# Design review of a minibinder against an Hpt domain protein

The target was an Hpt domain protein from Desulfovibrionaceae.

Target sequence: MEAPVRPLPSPVTVDGDLRPIFGRFLDIQRGQIEALGNALVAGDQGTAVLLAHTVRGAAATYQLPEAAAVAAAIEEQARGRNLAPAAPLVDVLRRYFREVEVVFRDERERTDGPVAARTENP

Starting binder: SRERLLRAIRRVLLEPFSAVMGPEEAEIVVNVEMRRFERVESGREFRELFEYAVGAAGLYRDDVLSYFTPEERRLLEEALR

All structures and binding changes were computed predictions, unconfirmed by measurement.

## The binder's second and third helices

In trial 1, Ile28Glu/Arg35Lys was predicted to make the binder bind worse. Neither the starting design nor this second-helix variant could be placed reliably on the target, so contacts offered no explanation. The starting sequence remained the working design.

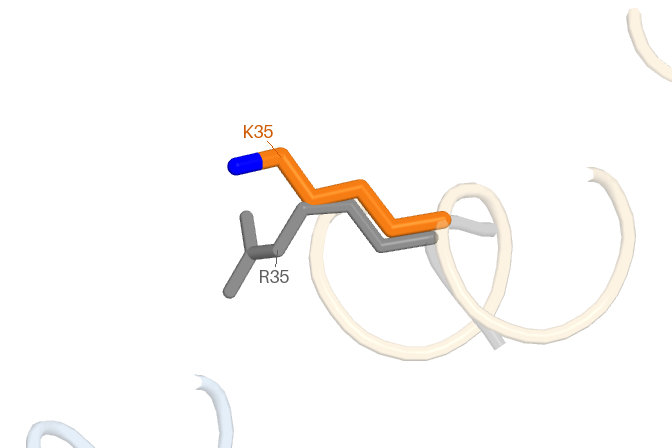
Arg35Lys, with the old side chain gray and the new one orange; target residues, blue in close-ups, are too distant to appear. In every panel, a dashed line is a polar contact in that particular model; the text counts only contacts that most of the models share.

Introduced in trial 2, Glu48Arg improved the predicted affinity and joined the working design. The complex could now be modelled with confidence, although the new arginine in the third helix made no lasting target contact. The charge reversal may have acted indirectly.

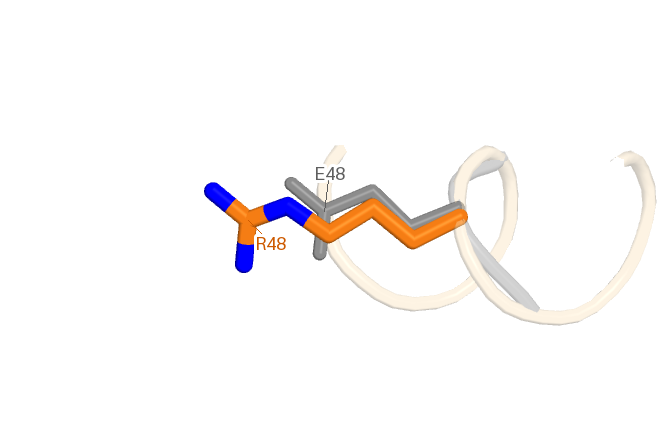
Glu48Arg, with no target residue close enough to draw.

In trial 3, Tyr52Ala appeared to have little effect on predicted binding and was not kept. The third-helix tyrosine had rested against target Ala60 and hydrogen-bonded to its backbone. Alanine did neither, suggesting that these contacts were dispensable.

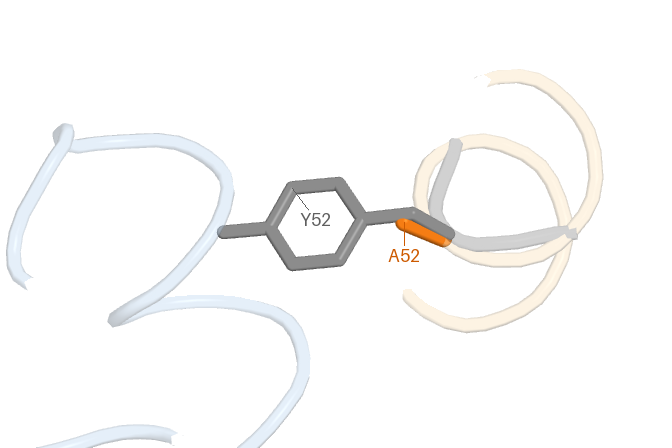
Tyr52Ala, shown without any target residues.

## The target's acidic residues

The Arg35Leu/Tyr60Phe variant of trial 4 was predicted to engage the target far less strongly than the working design. Binder Arg35 had formed salt bridges with target Asp15 and Asp17, while Tyr60, in a binder loop, had touched target Gly57 and hydrogen-bonded to the backbone of target Ala58. The swaps removed a positive charge and a hydroxyl, and either loss could explain why the variant had no reliable placement.

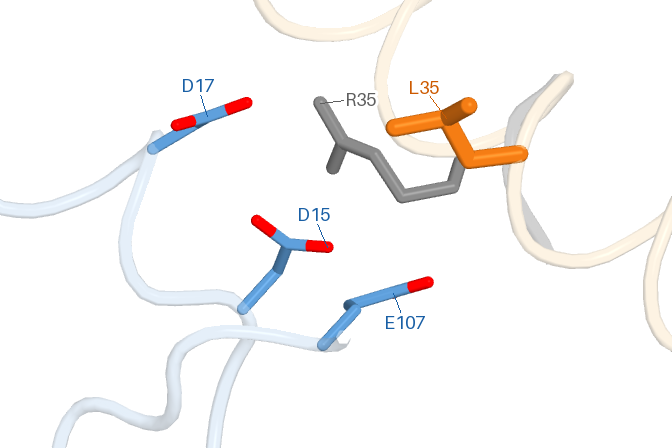
Arg35Leu beside target Asp15, Asp17 and Glu107.

Put simply, Arg35Phe/Arg39Gln in trial 5 made the modelled binder stick far less tightly. Neutral side chains could not preserve the salt bridges from binder Arg35 to the target aspartates, or from binder Arg39 to target Glu107, and the pose became uncertain. Positive charge probably suited this acidic patch, though neither swap was tested alone.

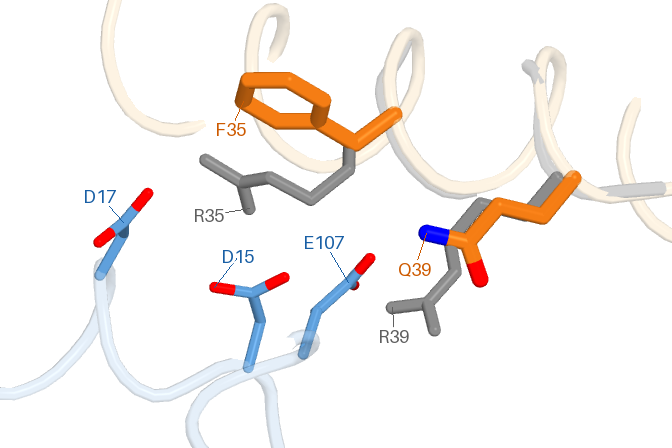
Arg35Phe/Arg39Gln beside target Asp15, Asp17 and Glu107.

## Around target Ile21 and Arg24

In trial 6, the predicted affinity conferred by Glu25His/Leu59Gln trailed that of the working design. Binder Glu25, in the second helix, had lain against target Ile21 and paired with target Arg24. The binder's loop residue Leu59 had covered target His53, Arg56 and Gly57, with a backbone hydrogen bond to the histidine. Losing the charge or the nonpolar surface may have left the binding mode unresolved.

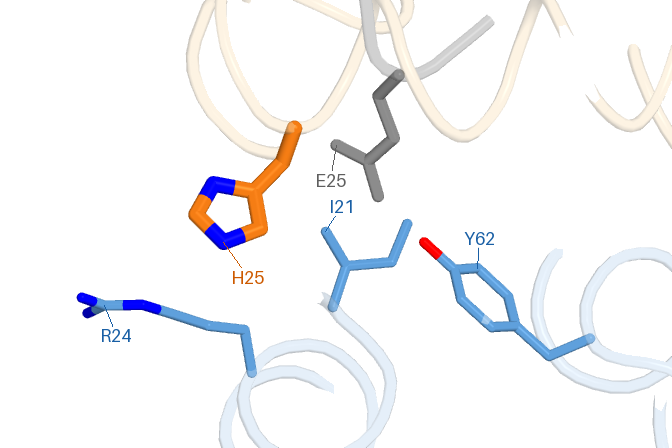
Glu25His near target Ile21, Arg24 and Tyr62.

In trial 7, Ile28Arg/Arg39Tyr made predicted binding far worse, leaving no dependable pose. One swap put a charge where binder Ile28 had made a hydrophobic contact with target Ile21, and the other removed the salt-bridge partner of target Glu107. Either could have been responsible.

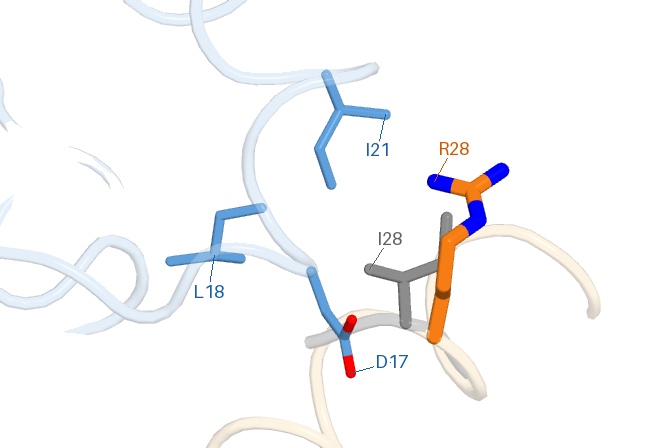
Ile28Arg near target Asp17, Leu18 and Ile21.

Introduced in trial 8, Phe17Tyr/Glu25Arg severely compromised the computed affinity, and the binder's position became unclear. Binder Phe17, in the first helix, had only grazed target Thr61, whereas binder Glu25 had paired with target Arg24. Repulsion between two arginines was plausible, but the added tyrosine hydroxyl could also have contributed.

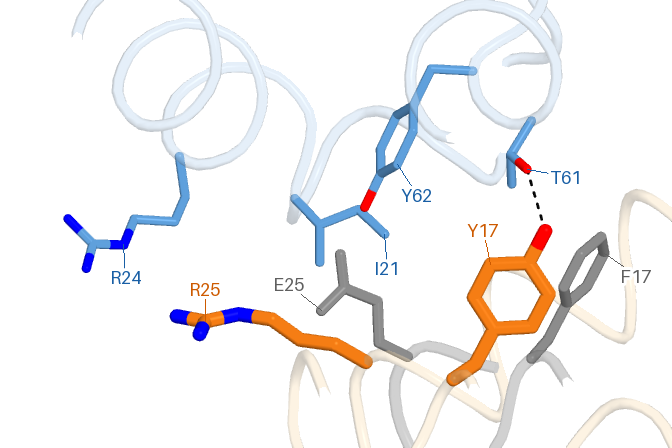
Phe17Tyr/Glu25Arg with target Ile21, Arg24, Thr61 and Tyr62.

In trial 9, Ile28Val appeared to impair modelled binding, again without a trustworthy pose. Valine kept the branched, hydrophobic character but was one carbon smaller. This single swap suggested that binder position 28 needed isoleucine's reach to meet target Ile21.

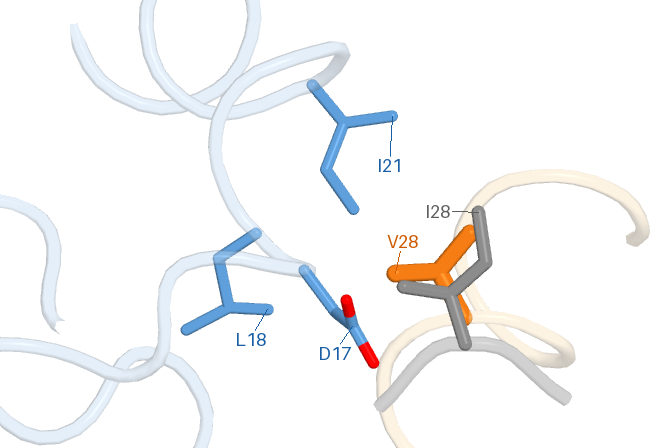
Ile28Val near target Asp17, Leu18 and Ile21.

## Along the target from Leu50 to Gln63

The Glu25Ala/Tyr52Asn variant of trial 10 was predicted to engage the target far more strongly than the working design, and replaced it. Binder Ala25 still met target Ile21 but gave up the salt bridge to target Arg24. Binder Asn52 still met target Ala60, without tyrosine's hydrogen bond.

The pose also shifted. Binder Met21 gained a backbone hydrogen bond to target Arg24, and binder Val29 and Ala56 reached target Leu18 and Gly57, respectively. Binder Arg39 lost its salt bridge, and binder Leu59 its packing against target His53. Smaller side chains may have let the helices settle differently, but the credit belonged to the pair.

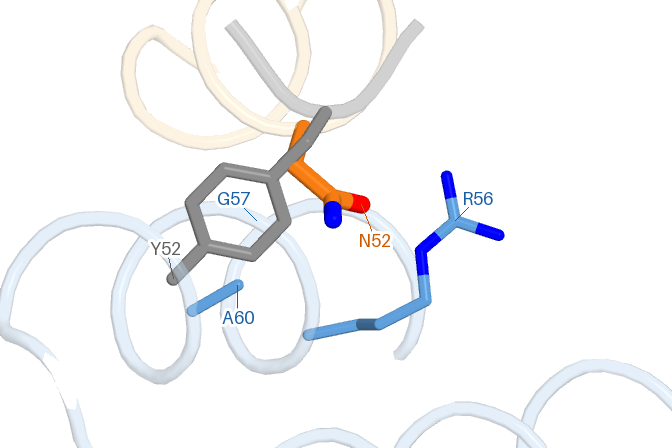
Tyr52Asn beside target Arg56, Gly57 and Ala60.

In trial 11, Ala56Thr/Gly58Tyr made the binder stick far less tightly in the prediction, with no convincing docked position. Binder Ala56, in the third helix, had nestled against target Gly57 and Ala58, while the binder's loop Gly58 had skimmed target Leu50 and Thr54. Added bulk may have crowded this close approach, or the loop may have needed glycine's flexibility.

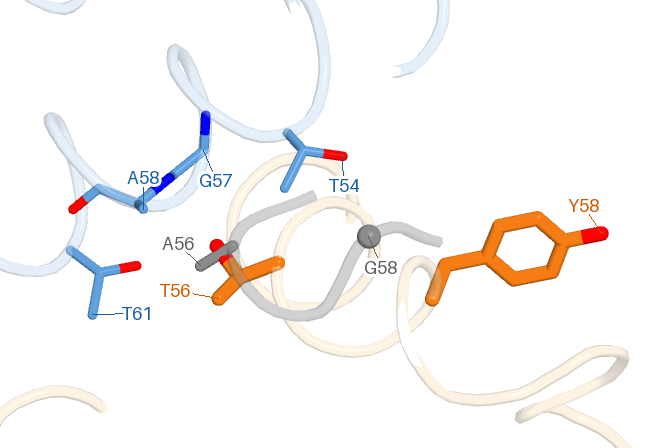
Ala56Thr/Gly58Tyr with target Thr54, Gly57, Ala58 and Thr61.

In trial 12, the computed affinity conferred by Glu33Val/Val40Ala exceeded that of the working design, and both swaps were kept. Local contacts did not explain it: binder position 33, in the second helix, still only brushed target Thr61, and loop position 40 still had no stable contact. Elsewhere, binder Val20 met target Ile28, and binder Tyr60 hydrogen-bonded to the backbone of target Leu50. Binder Arg36 gained packing against target Gln63 but lost a hydrogen bond to target Ala60, and binder Val32 left target Asp15.

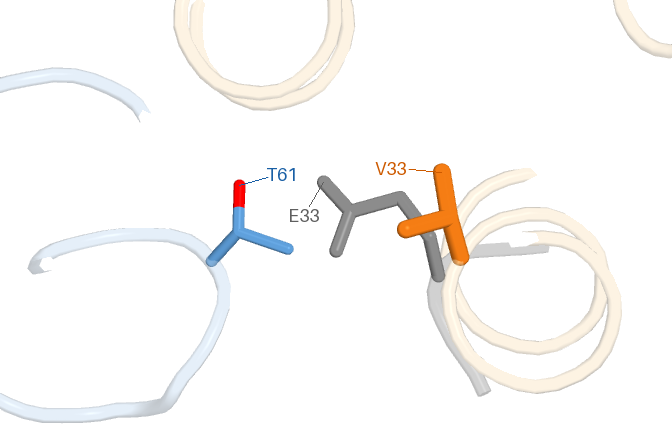
Glu33Val near target Thr61.

In trial 13, Gly55Thr/Leu59Met made modelled binding far worse. Binder Thr55, in the third helix, pressed against target His53 and Gly57, which glycine had scarcely reached, and binder Met59 kept the backbone hydrogen bond to that histidine. However, binder Tyr60 lost both its packing and its hydrogen bond with target Leu50, suggesting that the swaps displaced the loop.

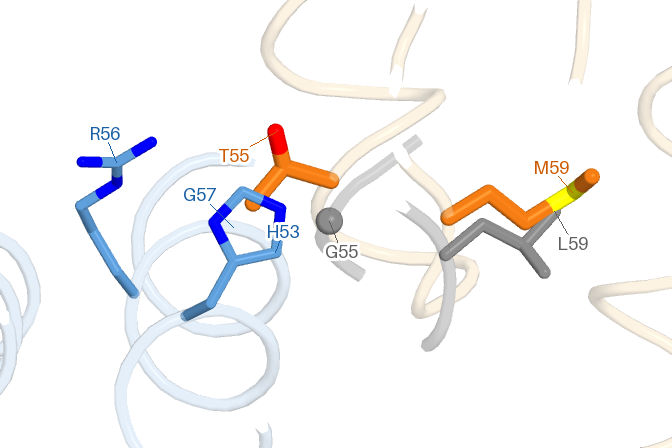
Gly55Thr/Leu59Met beside target His53, Arg56 and Gly57.

Introduced in trial 14, Arg36Lys lowered the predicted affinity. Lysine preserved this second-helix position's charge and its contact with target Gln63, but not its hydrogen bond to the backbone of target Thr61. Binder Tyr60 also lost its bond to target Leu50, while binder Met21 gained contact with target Tyr62. Arginine's longer reach and branched donor group probably mattered beyond charge alone.

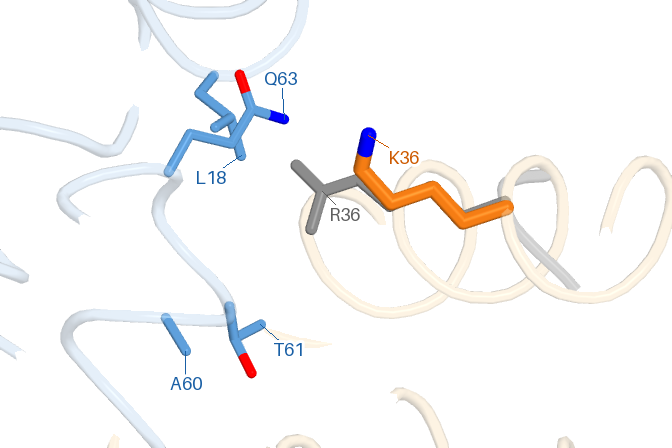
Arg36Lys with target Leu18, Ala60, Thr61 and Gln63.

## The second helix and target Arg24

In trial 15, Ala25Asp/Arg36Lys appeared to impair predicted binding greatly. Binder Asp25 stayed against target Ile21 and formed a salt bridge with target Arg24, while the lysine again missed target Thr61. Binder Val20 and Met21 both left target Ile28, and that methionine lost its backbone hydrogen bond to target Arg24. Loosening of the first helix may have added to the lysine's cost.

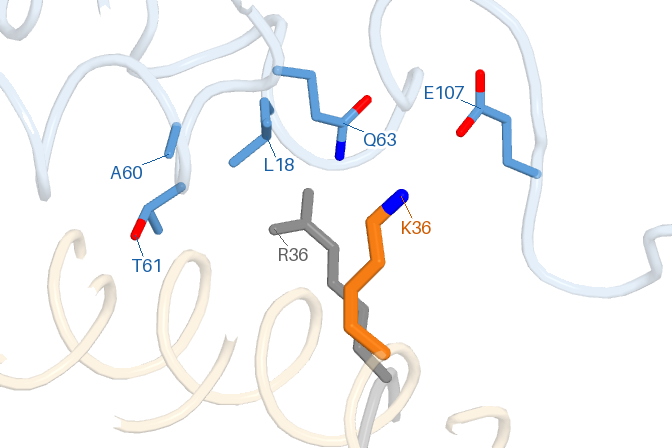
Arg36Lys with target Leu18, Ala60, Thr61, Gln63 and Glu107.

The Ala25Asp variant of trial 16 was predicted to engage the target about as strongly as the working design, and was not kept. Aspartate added packing and a salt bridge with target Arg24, but binder Met21 lost its hydrogen bond to that arginine and its contact with target Ile28. These changes seemingly cancelled, suggesting that trial 15's larger loss depended on the combination.

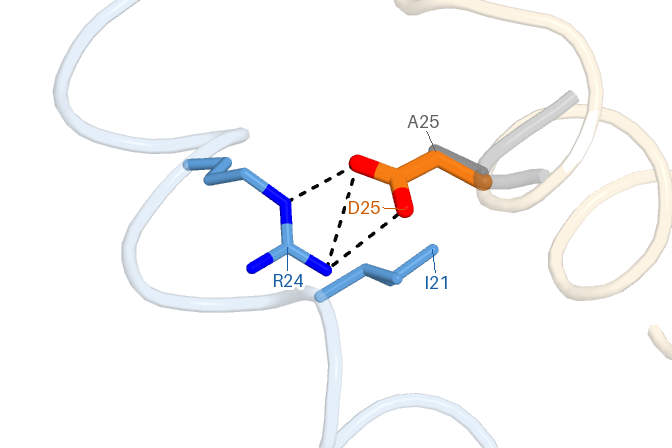
Ala25Asp beside target Ile21 and Arg24.

## The whole interface

The best design carried Glu25Ala/Glu33Val/Val40Ala/Glu48Arg/Tyr52Asn and was predicted to bind far better than the start, with a confidently modelled interface.

Final binder: SRERLLRAIRRVLLEPFSAVMGPEAAEIVVNVVMRRFERAESGREFRRLFENAVGAAGLYRDDVLSYFTPEERRLLEEALR

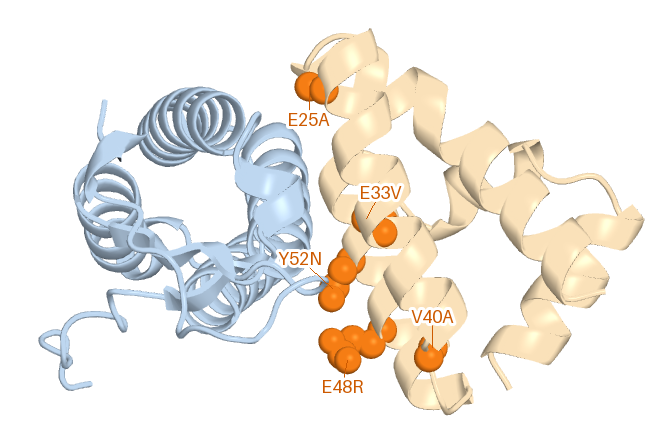
The final complex, with the target pale blue, the binder pale orange and side chains changed from the start as orange spheres.

The predictions favored a nonpolar binder face, with Val20 and Met21 against target Ile28, binder Ala25 and Ile28 against target Ile21, and binder Val29 and Val32 against target Tyr62 and Leu18, respectively. Beside it, they favored arginine at binder position 35 for target Asp17, and at 36 for target Thr61 and Gln63. Single swaps most directly supported binder Ile28, Arg36 and the noncontacting Arg48.

Along the target helix bearing Gly57, the favored binder had Asn52 against target Ala60 and Thr61, small residues at 55, 56 and 58, and Leu59 and Tyr60 hydrogen-bonding to target His53 and Leu50. These preferences, like that for Arg35, rested on paired swaps. Binder position 25 accepted alanine or aspartate, with no net reward for a salt bridge. The predictions argued against shortening binder Ile28, substituting lysine at 36 and, less certainly, neutralizing position 35 or adding bulk where the third helix met its loop.